Fitting a nanobody to a Vibrio YqcC-like protein

The binder covers a surface of helices and loops on a YqcC-like domain-containing protein from Vibrio, where aromatic and aliphatic side chains lie among prolines, glutamines and an arginine. Every structure and binding outcome here comes from computation, not experiment.

Target: MVPYLPISSRFFFMSKYYQLNQSLNELEQCLKMLQLWQDRPPSVQDLSSQQPFAVDTLLPEQWLQWIFIPQMRQRMLTATVPSGFAMTPYFIEAWQDNPGYQPVIATLIKIEEHCRGA

Starting nanobody: EVQLVESGGGLVQAGGSLRLSCAASGFTFRPLAMDWYRQAPGKQRVVVASIIGGIIITYSNSVKGRFTISRDNAKNTVYLQMNSLKPEDTAVYYCAAQSTVGPGEIETYWGQGTQVTVSS

Co-folded model of the target and the binder:
Amino acid sequence: MVPYLPISSRFFFMSKYYQLNQSLNELEQCLKMLQLWQDRPPSVQDLSSQQPFAVDTLLPEQWLQWIFIPQMRQRMLTATVPSGFAMTPYFIEAWQDNPGYQPVIATLIKIEEHCRGA
Amino acid sequence: EVQLVESGGGLVQAGGSLRLSCAASGFTFRPLAMDWYRQAPGKQRVVVASIIGGIIITYSNSVKGRFTISRDNAKNTVYLQMNSLKPEDTAVYYCAAQSTVGPGEIETYWGQGTQVTVSS
Repeated sequence: MVPYLPISSRFFFMSKYYQLNQSLNELEQCLKMLQLWQDRPPSVQDLSSQQPFAVDTLLPEQWLQWIFIPQMRQRMLTATVPSGFAMTPYFIEAWQDNPGYQPVIATLIKIEEHCRGA
Repeated sequence: EVQLVESGGGLVQAGGSLRLSCAASGFTFRPLAMDWYRQAPGKQRVVVASIIGGIIITYSNSVKGRFTISRDNAKNTVYLQMNSLKPEDTAVYYCAAQSTVGPGEIETYWGQGTQVTVSS
């Protein structure tokens, strides 16, 4: 490994986003374990919805897999991770008949806490 | 051809206001995210405001409460309303867009920038 890496960028990723990255990996694993992670992607048109949570084109788990996780991972690389957002009320309502999905909601709460007040 | 064109910059007195616009064209589908960055003289380009999907709006601490990002999907335009401007807000302001070009694939596009100068 070359030791001359831009220290501020690498150090920022290693120290600031470690817990966020862990929680995003946990989110992916929760979705896979619950058989909510899909192999077939939605169309680019469906992925381009401008509605909150893409409620018009995507299921809640699709929004997490194909929109939220990729956006958060890319923004960690550029240090532009958003802060002060709240998404868990949508999933609580959307999954009120699916108590088995509570582990996903718990992970989303962790993600929100890691992004609080940035 | 994808294009982002910023406008609305200029010279303004401290305490004044400006509204920046970023007109987007050439996208097959509307961009998922739009951001405003700024680059002050001798400094790195930094994000000041972002609007992601239909639900996430965030600001850097230095502009929170003074700047408002908004989006008009019918016009494919994002705005930055800048109030209570300070000399330290002097910078070139850049619009950026993140477009979904495939499943899990995101491409970032940049505008040319617009100068904002805040005099004391």

Numbering runs sequentially along each chain, not by an antibody scheme. Of the nanobody's binding loops, CDR1 reaches from target Val44 to Arg75, CDR2 covers target Phe53, Trp63 and Pro82, and CDR3 meets target Trp66, Pro70 and Gln71. Each mutant is compared with the best design so far, called the parent sequence.

1. When L32R is introduced into the parent sequence, predicted binding is greatly weakened. Leu32 in CDR1 rests against target Ile67 and Gln71, whereas the mutant cannot be placed reliably. A long, charged side chain probably suits this partly nonpolar spot poorly.

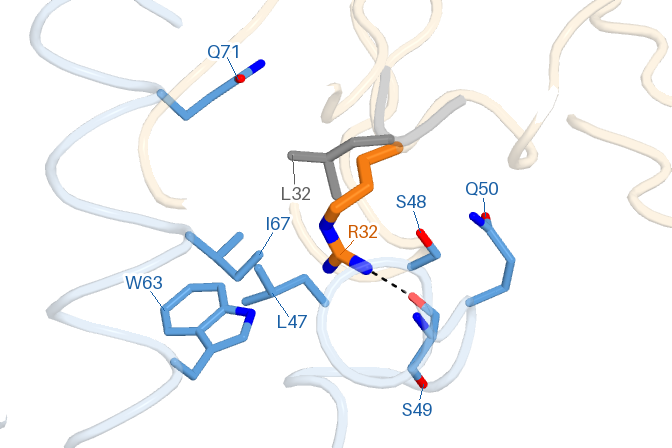
L32R near target Trp63, Ile67 and Gln71, with the old side chain gray, the new one orange and target residues blue. Only one of the repeated predictions is pictured each time, with dashes for its possible hydrogen bonds; some don't hold up in repeat predictions, and the text doesn't count them.

2. All told, the G54I, Q98E mutant is predicted to bind more weakly. Binder Ile54 packs against target Gln50 and Gln51, while position 98 trades hydrogen bonds to target Gln71 and Arg75 for a salt bridge with that arginine. Binder Leu32 also leaves Gln71, so losses around this glutamine may outweigh the gains.

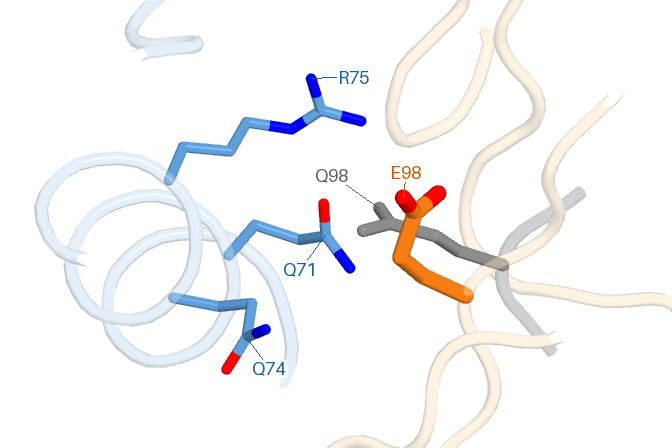
Q98E beside target Gln71, Gln74 and Arg75.

3. The modelled interaction between the target and the F29Y, R30S mutant benefits, making it the parent sequence. In CDR1, Tyr29 keeps the ring's contacts with target Val44, Gln45 and Ser48, and Ser30 meets target Gln50 as arginine did. These unchanged contacts do not explain the gain.

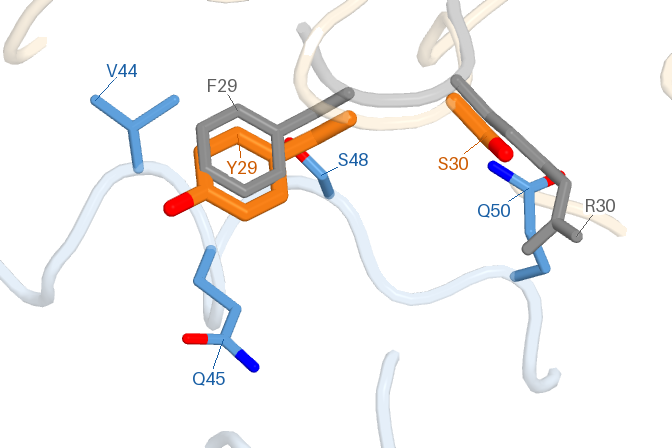
F29Y and R30S with target Val44, Gln45, Ser48 and Gln50.

4. When I57L is introduced, predicted binding is weakened. Either isomer at this CDR2 position only grazes target Ser83, leaving the cause unclear.

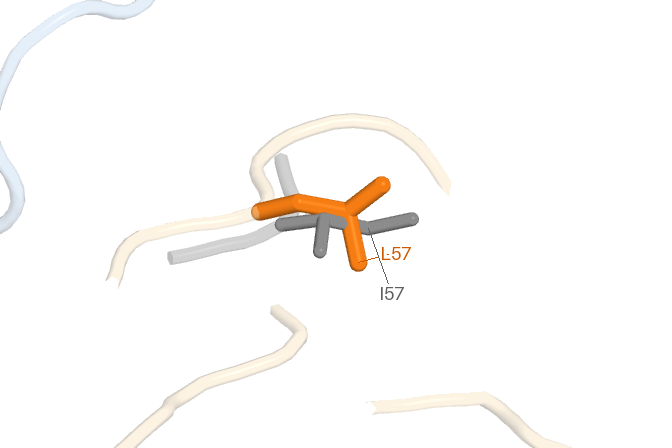
I57L, with no target residue near enough to draw.

5. All told, the Y29F, S30D, G54A, I55N mutant is expected to bind far more weakly. Binder positions 29 and 30 keep their partners, and Ala54 settles against target Pro52. Binder Asn55 retains that proline but loses isoleucine's contacts with target Phe53 and Trp63, while binder Ile52 and Ile56 leave target Pro82 and Phe85, respectively. Poorer hydrophobic packing across CDR2 is a plausible cause.

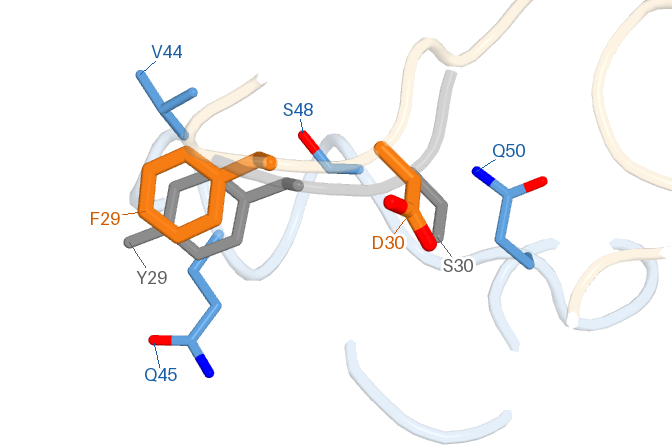
Y29F and S30D with target Val44, Gln45, Ser48 and Gln50.

6. The predicted interaction of the Y29Q, D35Y mutant with the target suffers badly, and no dependable bound arrangement emerges. CDR1 gives up both the ring against target Val44 and the salt bridge to target Arg75. Either loss could be responsible.

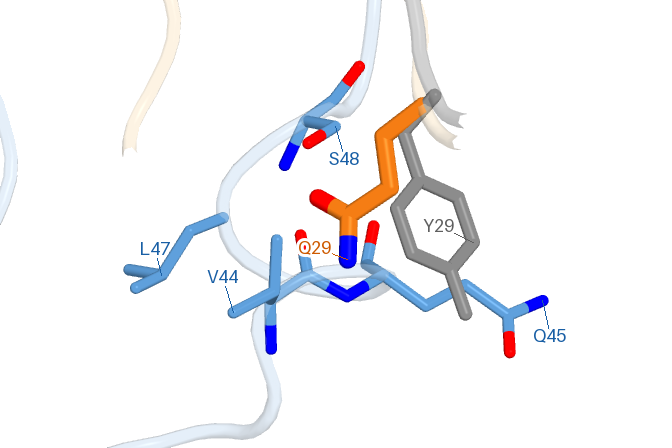
Y29Q laid onto the parent's pose, near target Val44, Gln45 and Ser48.

7. When P31S and S50Q are introduced, computed binding is weakened. Binder Ser31 loses proline's backbone hydrogen bond to target Gln50, and binder position 50 switches its hydrogen bond from target Arg75 to the Thr80 backbone. Binder Tyr29 and Leu32 also shed contacts, suggesting that the rigid proline helps shape CDR1.

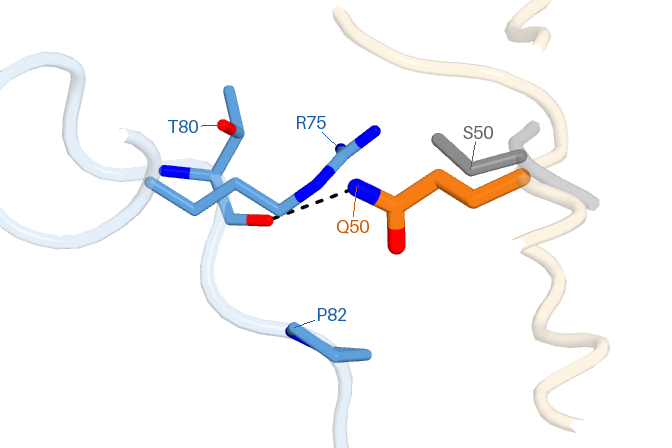
S50Q with target Arg75, Thr80 and Pro82.

8. Overall, the Y29R, S50E, V101W, G102W mutant is predicted to bind far more weakly, with no trustworthy placement. Charges replace the binder's Tyr29 ring and its Ser50, a partner of target Arg75. In CDR3, tryptophans replace smaller residues that merely brush target Val44. Charge, crowding or both may be at fault.

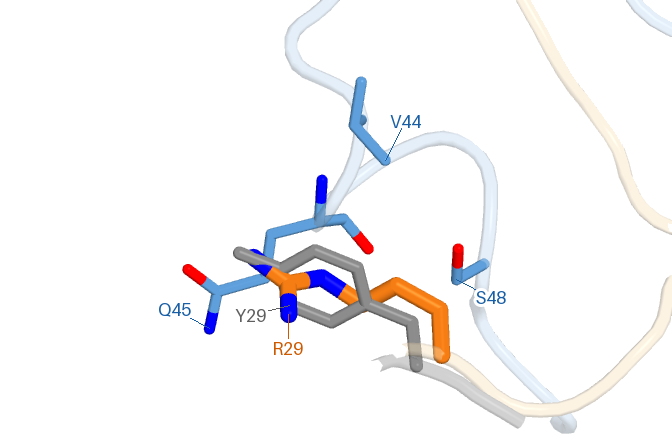
Y29R beside target Val44, Gln45 and Ser48.

9. The modelled interaction between the target and the L32Y, S50E, G102V, P103I mutant suffers heavily, and its geometry is uncertain. Tyrosine may be too large where binder Leu32 meets target Ile67, and CDR3 loses the proline lying against target Pro41 and Trp66. No single replacement can be blamed.

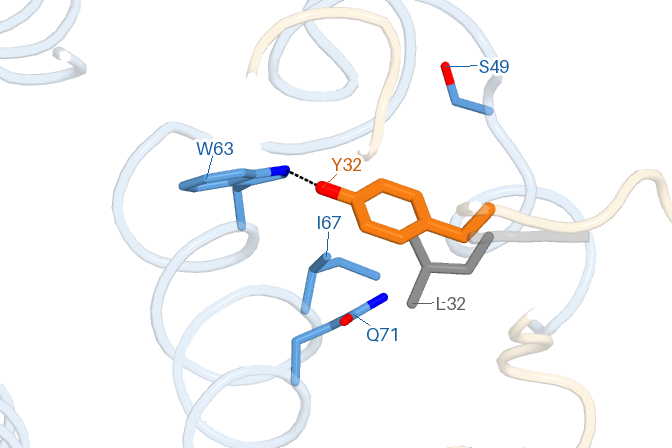
L32Y among target Ser49, Trp63, Ile67 and Gln71.

10. When I52Q, I55F, Q98Y and G104W are introduced, predicted binding falls sharply and no convincing complex forms. In the parent sequence, Ile52 and Gln98 both engage target Gln71 and Arg75, Ile55 meets target Phe53 and Trp63, and Gly104 skims target Trp66. Added polarity or bulk plausibly disturbs these fits.

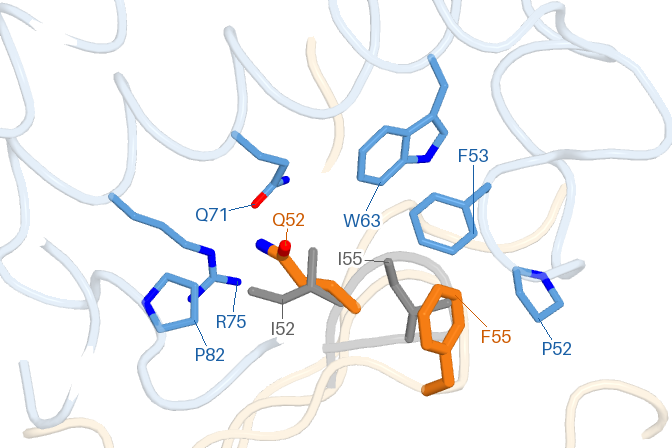
I52Q and I55F laid onto the parent's pose, near target Phe53, Trp63, Gln71 and Arg75.

11. All told, the A33M mutant is expected to bind more weakly. Methionine in CDR1 packs against target Arg75, which alanine hardly reaches, but hydrogen bonds from binder Thr58 to target Ser83 and binder Gln98 to target Gln71 disappear. The longer side chain may push polar partners out of alignment.

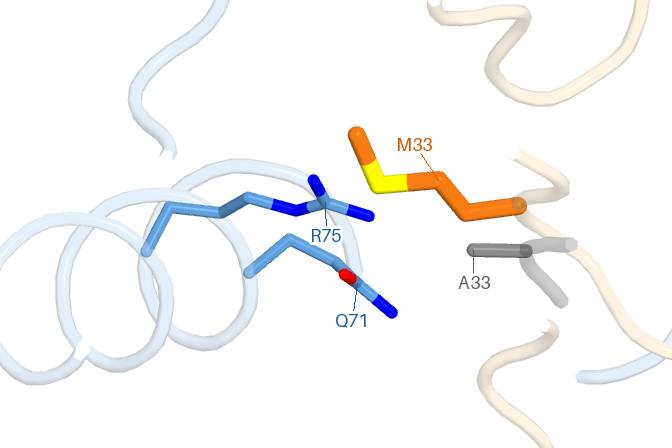
A33M beside target Gln71 and Arg75.

12. The computed interaction between the target and the I55D, T100E mutant suffers. Binder Asp55 gains a hydrogen bond to the target's Phe53 backbone but loses Trp63. Binder Glu100 touches target Leu47 as threonine did, and binder Gln98 releases target Arg75. Stripping water from carboxylates beside nonpolar residues probably costs more than the new bond returns.

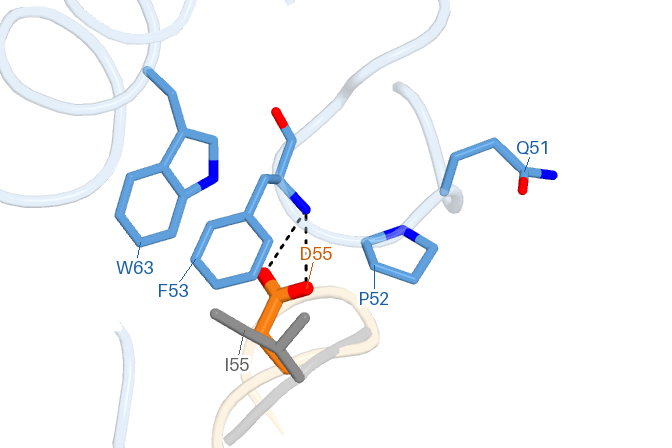
I55D with target Pro52, Phe53 and Trp63.

13. When S50G is introduced, predicted binding is weakened. Glycine cannot make serine's hydrogen bond to target Arg75, and binder Thr58 loses a bond to target Ser83. This lone replacement suggests that the small hydroxyl in CDR2 is useful.

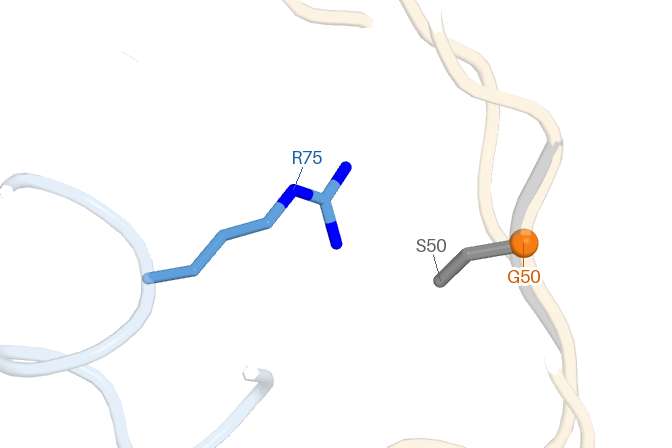
S50G beside target Arg75.

14. All told, the G53I mutant is predicted to bind more strongly, and it becomes the parent sequence. Glycine in CDR2 only skirts target Gln51, Pro52 and Phe53, whereas isoleucine reaches target Trp63, Ile67 and Gln71, probably burying more nonpolar surface. Elsewhere, binder Leu32 exchanges target Gln71 for Ser48, binder Thr108 gains a hydrogen bond to target Gln74, and binder Asn73 leaves target Gln50.

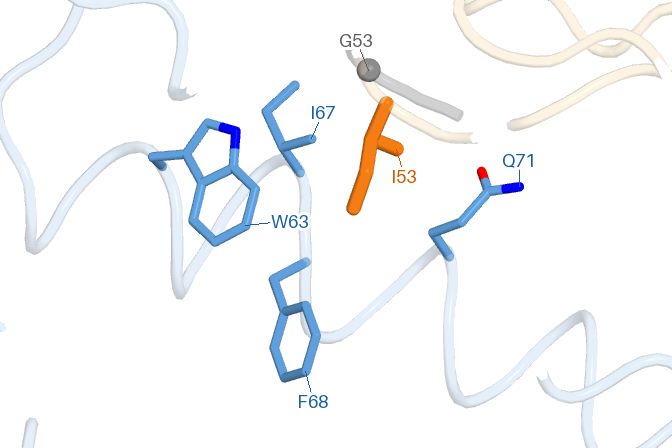
G53I with target Trp63, Ile67, Phe68 and Gln71.

15. The modelled interaction between the target and the P31I, I55V mutant suffers greatly. Binder Val55 keeps isoleucine's partners, but binder positions 30 and 31 lose their backbone hydrogen bonds to target Gln50, and binder Tyr29 leaves target Gln45 and Ser48. This again hints that proline organizes CDR1, though the shorter valine may contribute.

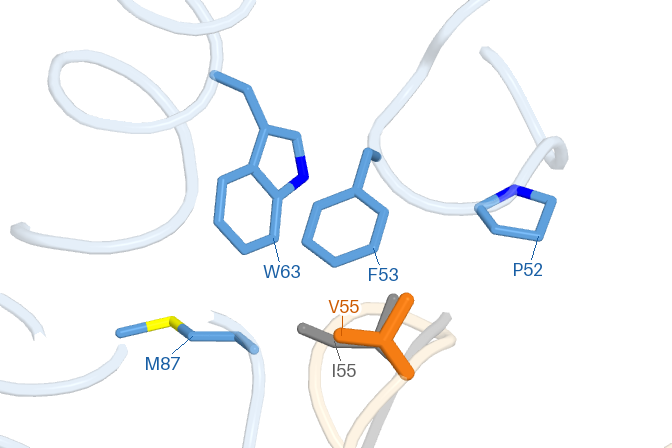
I55V with target Pro52, Phe53, Trp63 and Met87.

16. When D35P, T58V, G104S and I106L are introduced, predicted binding drops steeply, leaving no reliable pose. The binder loses the carboxylate paired with target Arg75 and the hydroxyl facing target Ser83. These are plausible causes, but the CDR3 replacements near target Pro70 cannot be excluded.

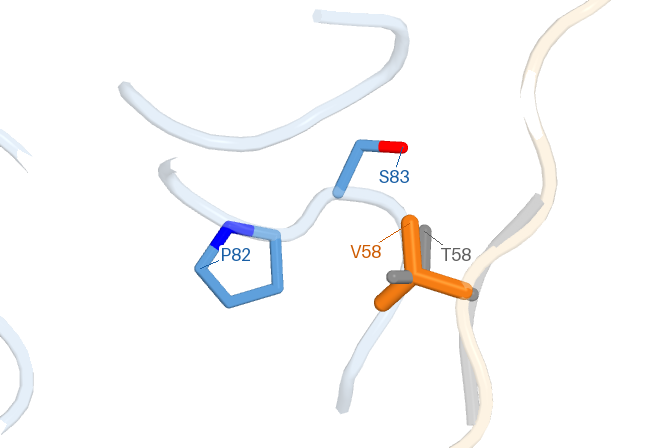
T58V laid onto the parent's pose, beside target Pro82 and Ser83.

17. Overall, the D35F, G102M mutant is expected to bind far more weakly, and its placement is unresolved. Methionine adds bulk where binder Gly102 grazes target Val44 and Leu47. Like the other mutants lacking Asp35, this one forfeits that residue's salt bridge to target Arg75, a likely shared weakness.

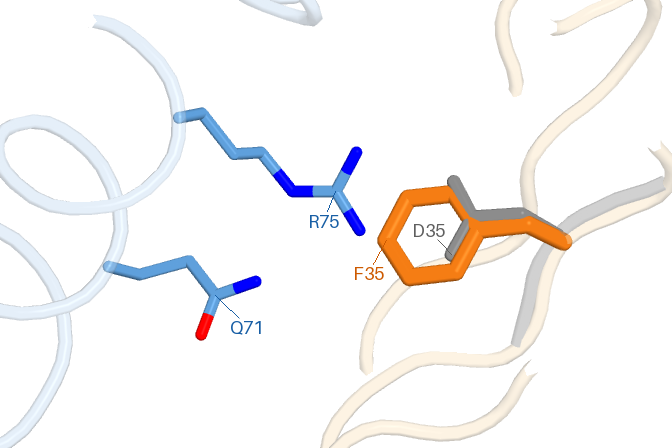
D35F laid onto the parent's pose, beside target Gln71 and Arg75.

18. The predicted interaction between the target and the A33S, G54A, T100I, G102T mutant benefits greatly, and these replacements are kept. Binder Ser33 hydrogen-bonds to target Gln71, which alanine scarcely touches. Binder Ile100 adds target Val44 to threonine's Leu47 contact, and binder Pro103 now meets both, while Ala54 and Thr102 stay peripheral. The gains apparently outweigh contacts lost by binder Ser30, Leu32 and Thr58, although no replacement can be credited alone.

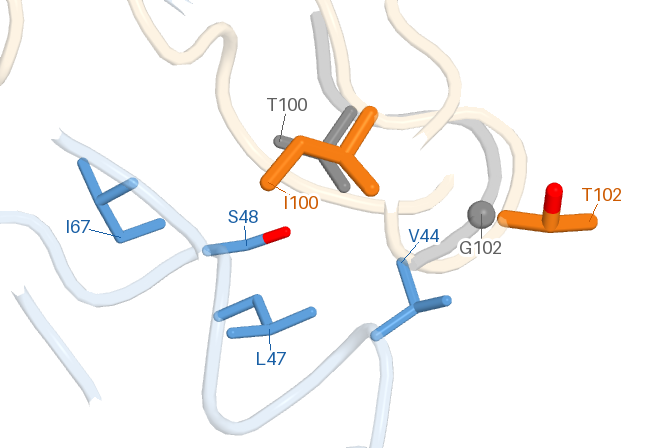
T100I and G102T with target Val44, Leu47, Ser48 and Ile67.

The best design carries F29Y, R30S, A33S, G53I, G54A, T100I and G102T. It is predicted to bind far more strongly than the starting nanobody, through a confidently modelled interface.

Final nanobody: EVQLVESGGGLVQAGGSLRLSCAASGFTYSPLSMDWYRQAPGKQRVVVASIIIAIIITYSNSVKGRFTISRDNAKNTVYLQMNSLKPEDTAVYYCAAQSIVTPGEIETYWGQGTQVTVSS

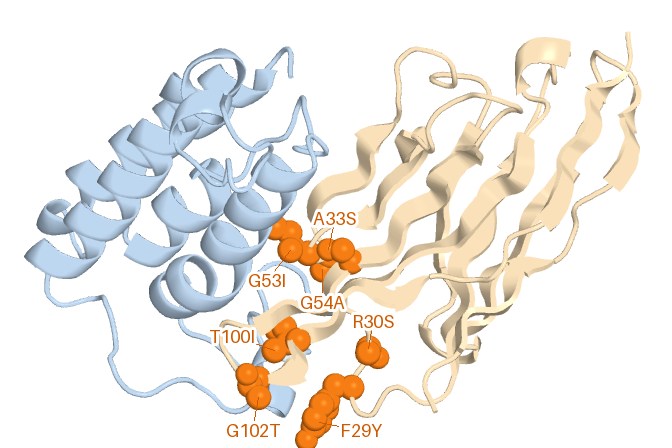
The final complex, with the target pale blue, the binder pale orange and side chains that differ from the start as orange spheres.

The predictions favor aliphatic side chains over the target's nonpolar patches. Binder Leu32, Ile53 and Ile55 cover the region of target Phe53, Trp63 and Ile67, binder Ile52 and Ile56 meet target Pro82, and binder Ile100 and Pro103 cover target Val44 and Leu47. In CDR1, they favor a ring at 29, with tyrosine accompanied by Ser30, and proline at 31 facing target Gln50.

Around target Gln71 and Arg75, the predictions favor polar partners: binder Asp35 for the salt bridge, and Ser33, Ser50 and Gln98 for hydrogen bonds. They disfavor arginine at binder position 32, methionine at 33, glycine at 50 and leucine at 57. Less certainly, since the evidence comes from combined replacements, they argue against removing Pro31 or Asp35, making position 55 polar, or loading the CDR3 tip with large side chains.